# Shaping a minibinder for ribosomal protein bL21

The target is the bacterial large ribosomal subunit protein bL21.

Target sequence: MYAVIETGGKQYRVSPGDTIVVETLAGDAGAAVEFDKVLAIGKDDGELVVGKDVAGAKVKGSIKGHDRAPKILVFKFKRKKQYKKTIGHRQNQTSVTIAEILA

Starting binder: SRQDRTRRAIEAVIPVAEERARRLRDEPEVFGSEEGATYMRTVVNLFFDDVDEFRRNPSSKATMRRLRKLISLLLQ

Co-folded model of the target and the binder:
């Protein structure tokens, strides 16, 4: 059995025991998290449940840890004189271990 | 064997289903509603994931079961 969840504008196919990396969530390692935006549930017989039939489904997990993506540095050059304008985007990421799917 | 026939049938329809899935991914405006677009995007994403799994493990009964359902949804 698996679920498809949406968080941070991305979709994740998850089963109990999986670890996924998502956009930053609040909480320390070990903290409980819950994903309420469930798009689909795939059953072991191959059936796919979507739409109204997954309303109220939830996916529970726990924070494994946090990490930071490398800062991407973008330079803007004007003429021969270097004009440095740092356009950095540091994406904090959260690893989540999936515990259960409540459907 | 039955399992071999099922595997060959899936292999034969994968190219047609892939073309349909790419069309649906590239032209999301054809759905006419946000809910319909989200549903079909989910089906398309699952289909490509399970095609990859099938190519890695073509004997998996579970993967073939999921693919048959997904292909049926794409081609209906």

All structures here are computer models, and all effects on binding are predicted from them rather than measured.

## Along the binder's three helices

The first step is Gln3Glu, in the binder's first helix. The starting design cannot be placed reliably on the target, so Gln3 has no known partner. Predicted binding is essentially unchanged. The placement stays uncertain with an acid in place of the amide, and the starting sequence remains the working design.

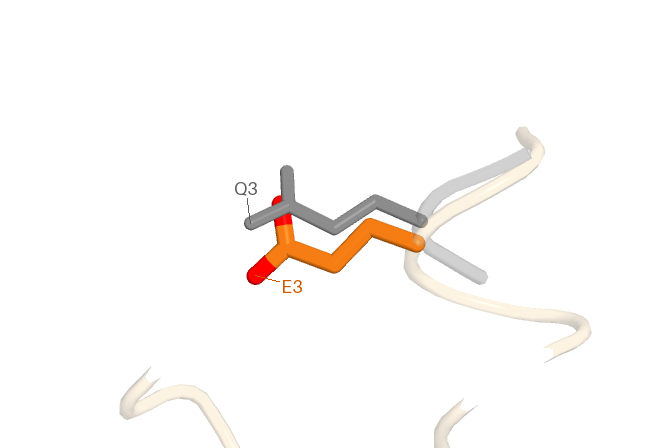
Gln3Glu, with the old side chain gray and the new one orange; target residues, blue in these close-ups, are too distant to appear here. These views use one predicted model apiece and draw its polar contacts as dashes; the text follows the consensus of the predictions, so the two can differ.

Next come Tyr39Arg and Leu46Ala in the second helix, with Arg66Gln in the third, all at positions without assignable contacts. Predicted affinity is lower. The variant also lacks a dependable binding mode. Losing the nonpolar surface of tyrosine and leucine may matter, but the changes cannot be separated.

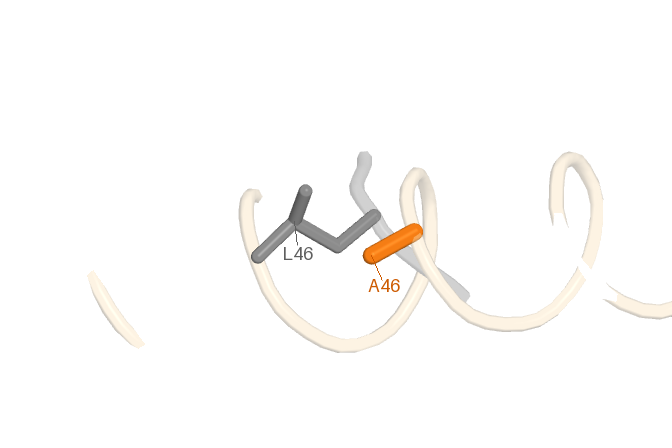
Leu46Ala, with the old binder laid onto the new pose and no target residue in range.

Val43Ile, in the second helix, is combined with Arg66Asn and Leu73Asp in the third, again with no known contacts to replace. The result is a predicted loss. The binder's position remains unresolved. Asparagine and aspartate are both poor helix formers, so they may unsettle the third helix.

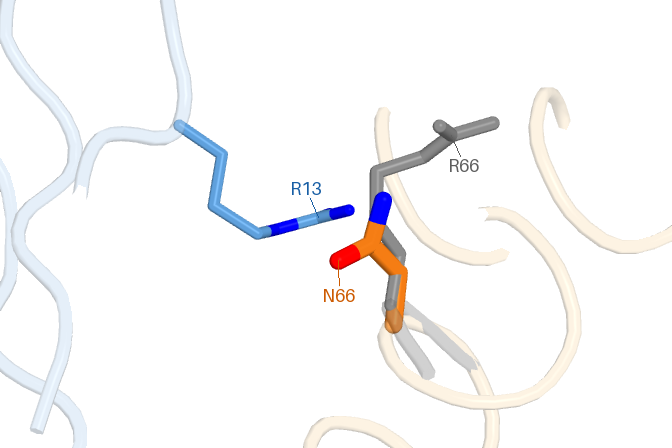
Arg66Asn and target Arg13, with the old binder laid onto the new pose.

Arg2Glu reverses a charge near the binder's amino terminus, where the arginine has no established partner. This is predicted to weaken binding. Neither version gives a trustworthy complex, so contacts cannot explain why.

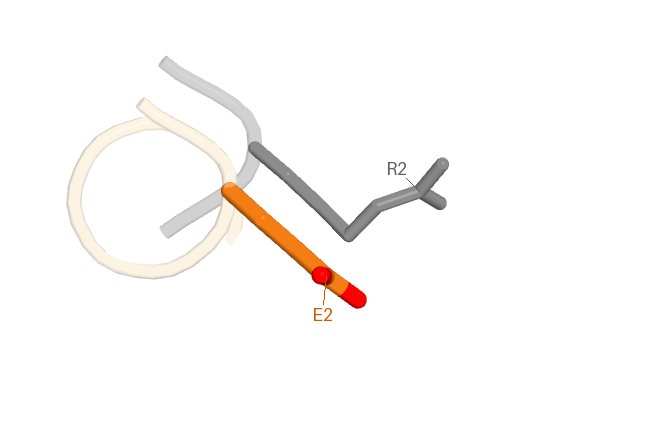
Arg2Glu, with no target residue near enough to draw.

In the third helix, Arg65His replaces another arginine whose contacts are undefined. Predicted binding is weaker, and the placement is still uncertain. Histidine is shorter and mostly uncharged, which suggests that reach or positive charge is useful here.

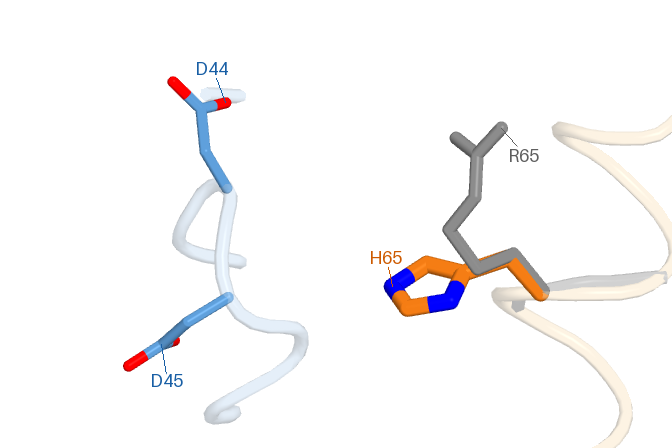
Arg65His beside target Asp44 and Asp45, with the old binder laid onto the new pose.

Tyr39Phe removes the hydroxyl from a ring in the second helix that has no defined contacts so far. The modelled interface improves greatly, and this becomes the working design. The binder now takes a well-defined position, with Phe39 resting against target Val50 and Gly51. A buried hydroxyl is costly unless it finds a hydrogen-bond partner, so this patch probably prefers a purely nonpolar ring. The earlier loss with arginine here fits that reading, although other changes accompanied it.

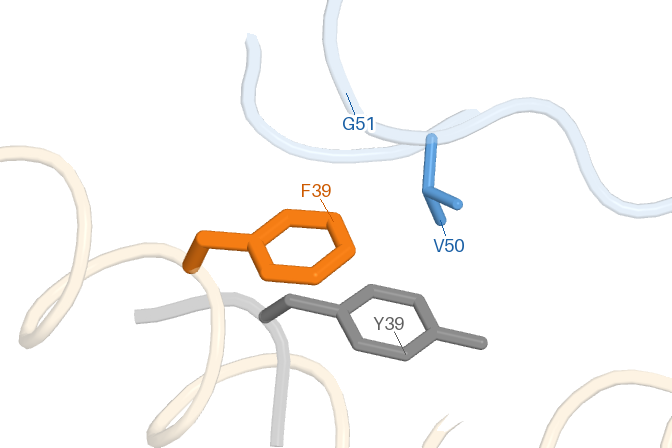
Tyr39Phe next to target Val50 and Gly51.

## The first helix and the rim of the interface

The following step combines Arg23Leu in the first helix, Val30Ala in a loop and Ile71Ser in the third helix. None of the old residues touches the target consistently. Predicted affinity is higher, and all three changes are kept. The new residues make no lasting contact either, but binder Arg66 now lies against target Tyr2. The benefit may come indirectly, through the way the helices sit, and no single change can claim it.

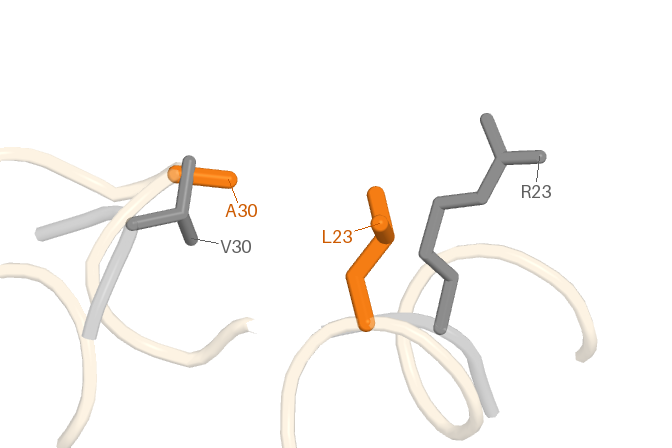
Arg23Leu and Val30Ala, with the old binder laid onto the new pose and no target residue in range.

Glu11Ala, Val13Thr and Ile14Tyr all alter first-helix residues that have no persistent contact with the target. A large predicted loss follows, and the set is dropped. The replacements do not engage the target either, so contacts offer no explanation. Disturbed packing within the binder is one possibility.

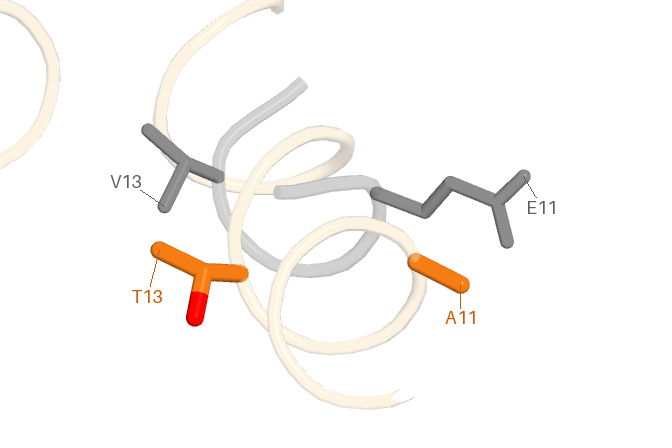
Glu11Ala and Val13Thr, with the old binder laid onto the new pose and no target residue close enough to show.

Glu11Ala returns, this time with Arg20Lys and Arg41Gln. Of the old residues, only Arg41 in the second helix reaches the target, grazing its Gln11. The combination is predicted to strengthen binding, and all three changes enter the working design. Binder Gln41 settles against target Gln11, while Ala11 and Lys20 stay out of the interface. A shorter, neutral amide may fit there more comfortably than arginine, though this step does not isolate its effect.

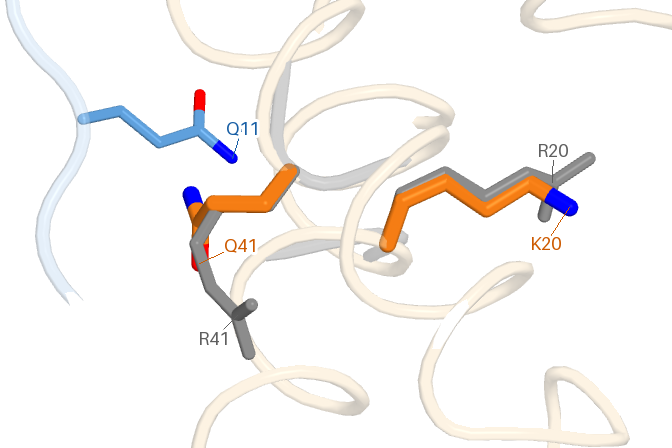
Arg41Gln and Arg20Lys, shown with target Gln11.

Ile14Tyr is now tried alone, at a position with no regular target partner. Predicted affinity stays about level, so the working design keeps isoleucine. Tyr14 finds no partner either. Elsewhere, binder Leu46 gains contact with target Leu48, while binder Gln41 loses its packing against target Gln11. Since Ala11 and Tyr14 are tolerated together here, Val13Thr becomes the main suspect for the earlier large loss, although the surrounding sequence has also changed.

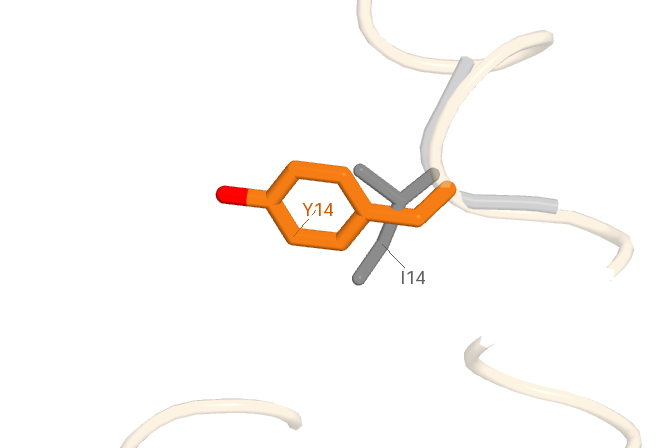
Ile14Tyr, with no target residue within drawing distance.

## The helices facing the target's strands

Gln41Asn, Thr42Phe and Ala62Gln are made together. In the working design, Gln41 leans on target Gln11, Thr42 sits against target Val4 and hydrogen-bonds to that same Gln11, and Ala62 just brushes target Asp44, Asp45 and Gly46. The modelled interface deteriorates sharply, and the binder no longer has a reliable position. Phenylalanine is much larger than threonine and lacks its hydroxyl, so crowding and a lost hydrogen bond are plausible causes. The other changes may contribute.

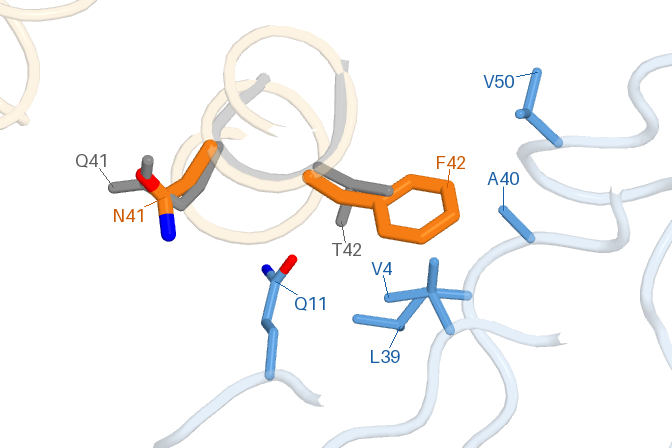
Thr42Phe and Gln41Asn laid onto the earlier design's pose, among target Val4, Gln11, Leu39, Ala40 and Val50.

Another step joins Gln41Asn to Arg65Ala and Arg66Tyr. Gln41 touches target Gln11, and Arg66 touches target Gly46. Arg65 forms a salt bridge with target Asp45, hydrogen-bonds to its backbone and lies along target Gly46 and Glu47. Predicted binding is far weaker, with no dependable complex to inspect. Alanine supplies neither the charge nor the reach of arginine, so this acidic stretch of the target probably loses an important partner.

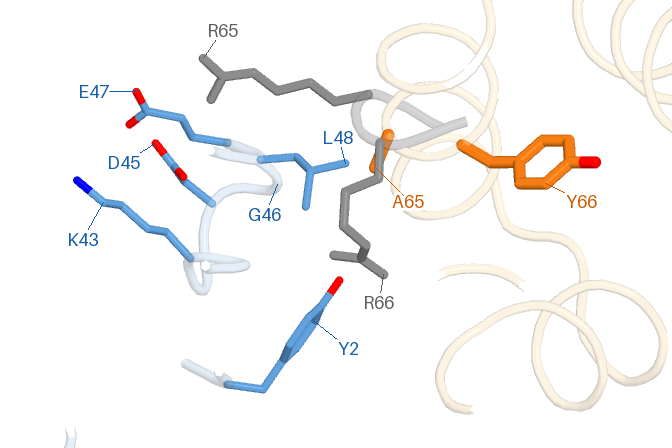
Arg66Tyr and Arg65Ala laid onto the earlier design's pose, near target Tyr2, Asp45, Gly46 and Glu47.

Asp49Val comes with Ala62Ser and Leu70Val. Binder Asp49 lies against target Arg13 and forms a salt bridge with it, Ala62 skims the target around Asp45, and Leu70 meets target Leu48. Predicted affinity is much lower, and the binding mode becomes uncertain. Valine cannot form a salt bridge at position 49, and at position 70 it may be too short to reach the target leucine. Either could account for the loss.

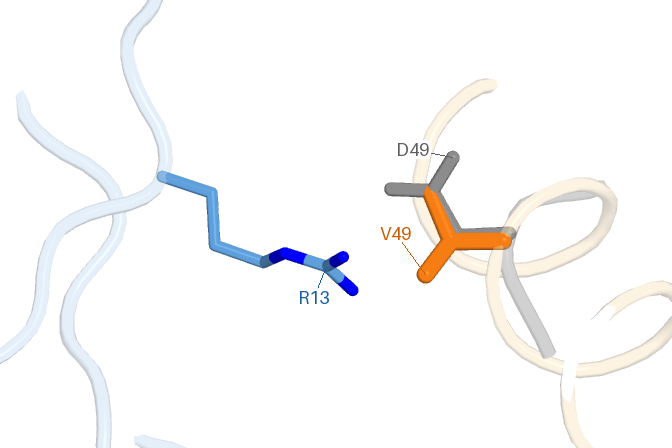
Asp49Val laid onto the earlier design's pose, opposite target Arg13.

Thr38His, Gln41Tyr and Thr42Lys change the binder residues around target Gln11. Thr38 hydrogen-bonds to it through the backbone and touches target Leu39, Gln41 rests against it, and Thr42 hydrogen-bonds to it while contacting target Val4. The predicted loss is large, and the variant cannot be placed with confidence. All three replacements are bulkier, so they may hold the second helix too far from the target's strands for those hydrogen bonds to form.

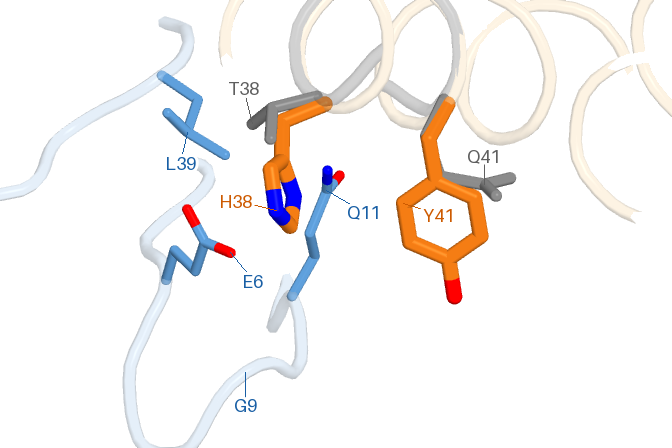
Gln41Tyr and Thr38His laid onto the earlier design's pose, with target Glu6, Gly9, Gln11 and Leu39.

## The acidic loop and the nonpolar patch

Ala62Ile enlarges a third-helix residue that makes only glancing contact with target Asp44, Asp45 and Gly46. Predicted binding is weaker. Ile62 does press against target Gly46, but binder Gln41 loses its packing with target Gln11, and binder Lys69 loses its hydrogen bond to the backbone of target Leu48. The branched side chain may nudge the whole binder, gaining a local contact at the expense of others.

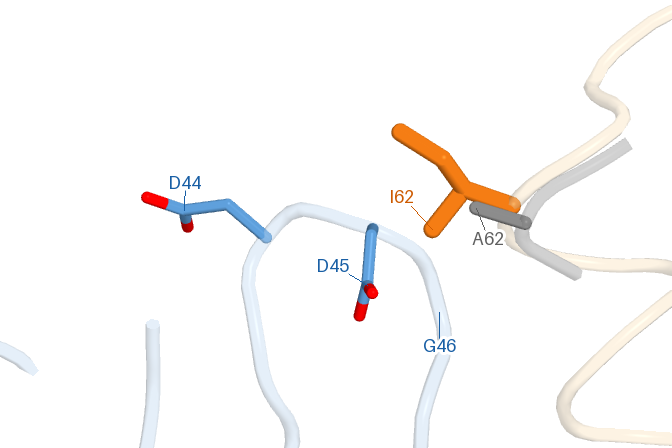
Ala62Ile beside target Asp44, Asp45 and Gly46.

Gln41Ser, Arg65Lys and Arg66Leu are tried next. The old residues contact, respectively, target Gln11, the target stretch from Asp45 to Glu47, and target Gly46. This set is predicted to weaken binding greatly, and it leaves no reliable placement. Keeping a positive charge at position 65 is therefore not enough in this combination. Lysine may miss the hydrogen-bond geometry of arginine, or the damage may come from the other two changes.

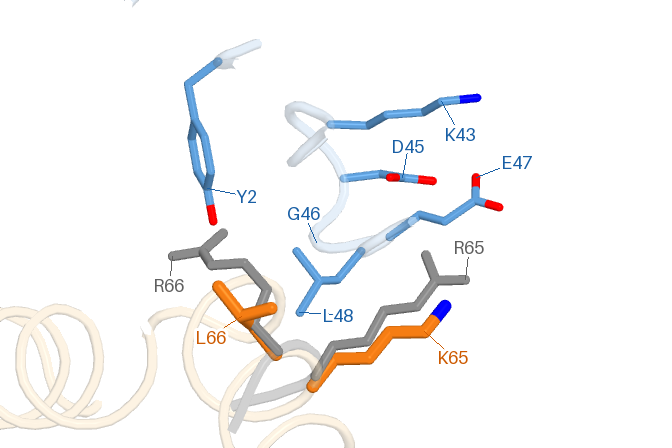
Arg65Lys and Arg66Leu laid onto the earlier design's pose, near target Tyr2, Asp45, Gly46 and Glu47.

Leu46Met exchanges one nonpolar side chain for another in the second helix, where leucine nestles against target Tyr2 and Val4. The modelled interface deteriorates severely. Met46 keeps both partners and also reaches target Ala40 and Leu48, and binder Asn45 gains a hydrogen bond to target Gln11. However, that glutamine loses its hydrogen bond with binder Thr38 and its packing with binder Gln41, while binder Thr42 comes away from target Val4. The longer methionine seems to shift the helix, showing how a residue can touch more of the target while the overall fit suffers.

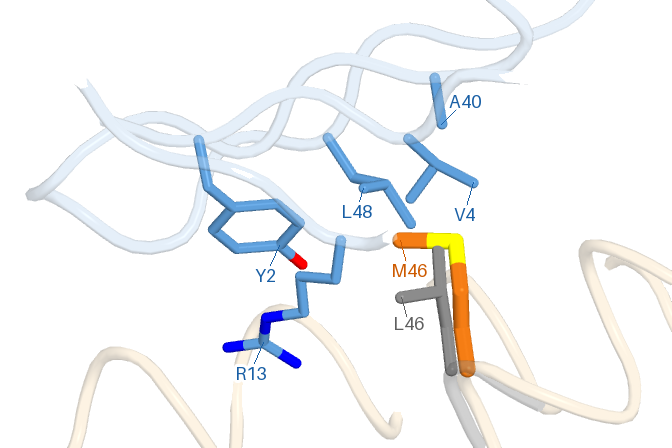
Leu46Met among target Tyr2, Val4, Arg13, Ala40 and Leu48.

Gln41Arg, Arg65Glu and Leu70Ile replace the binder's partners for target Gln11, Asp45 and Leu48, respectively. Predicted affinity is far lower, and no convincing complex emerges. Glutamate at position 65 would face the negative charges of target Asp45 and Glu47, making repulsion a likely cause. The return to arginine at 41 and the altered branching at 70 may add to it.

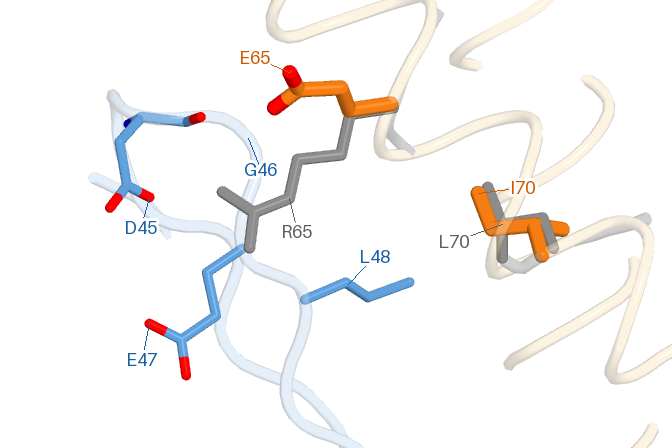
Arg65Glu and Leu70Ile, with target Asp45, Gly46, Glu47 and Leu48.

Gln41Met is combined with Arg65Tyr and Lys69Leu. Beforehand, Gln41 contacts target Gln11, Arg65 pairs with target Asp45, and Lys69 hydrogen-bonds to the backbone of target Leu48. The outcome is a large predicted loss, with the binder's position again unresolved. Tyrosine cannot supply the salt bridge, and leucine's side chain cannot donate a hydrogen bond, so the third helix probably loses its polar attachments.

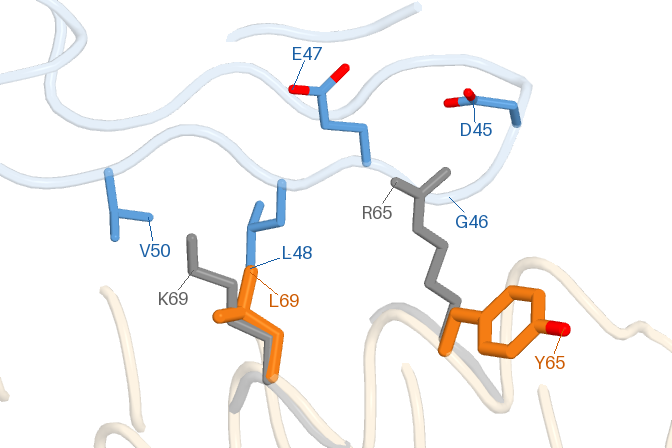
Arg65Tyr and Lys69Leu laid onto the earlier design's pose, with target Asp45, Gly46, Glu47, Leu48 and Val50.

## The interface as a whole

The best design overall carries Glu11Ala, Arg20Lys, Arg23Leu, Val30Ala, Tyr39Phe, Arg41Gln and Ile71Ser. Its predicted binding is far stronger than that of the starting design, and its interface is modelled with confidence.

Final binder: SRQDRTRRAIAAVIPVAEEKARLLRDEPEAFGSEEGATFMQTVVNLFFDDVDEFRRNPSSKATMRRLRKLSSLLLQ

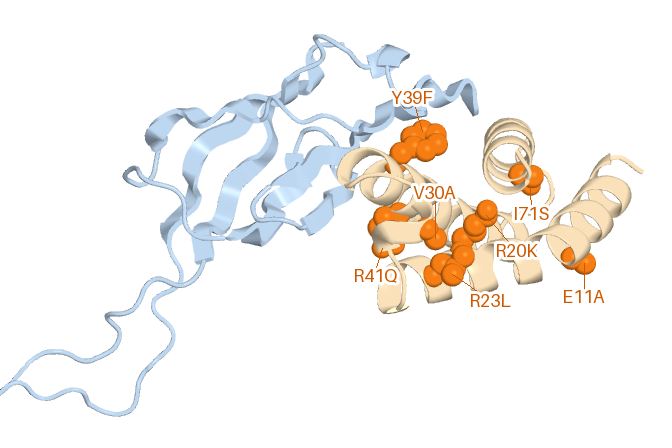
The whole final complex, with the target pale blue, the binder pale orange and the side chains that differ from the start as orange spheres.

The predictions favor a binder whose second helix fits closely against the target's strands. The clearest preference is for phenylalanine at binder position 39, over target Val50 and Gly51. Leucine suits position 46, against target Tyr2 and Val4. Around target Gln11, the favored arrangement is small threonines at 38 and 42 with glutamine at 41, while aspartate at 49 complements target Arg13.

On the third helix, the predictions favor arginine at 65 for target Asp45, arginine at 66 alongside target Gly46, and a lysine donor at 69 with a nonpolar leucine at 70 for target Leu48. Apart from positions 39, 46 and 65, these preferences rest on modelled contacts and combined changes, so they are less certain.

The predictions argue against a polar group at binder position 39, methionine at 46, isoleucine's bulk at 62 and a cluster of large side chains around target Gln11. They also disfavor combinations that remove the salt bridge at 49 or replace the arginine at 65. An added contact is worth having only if the rest of the modelled interface stays in place.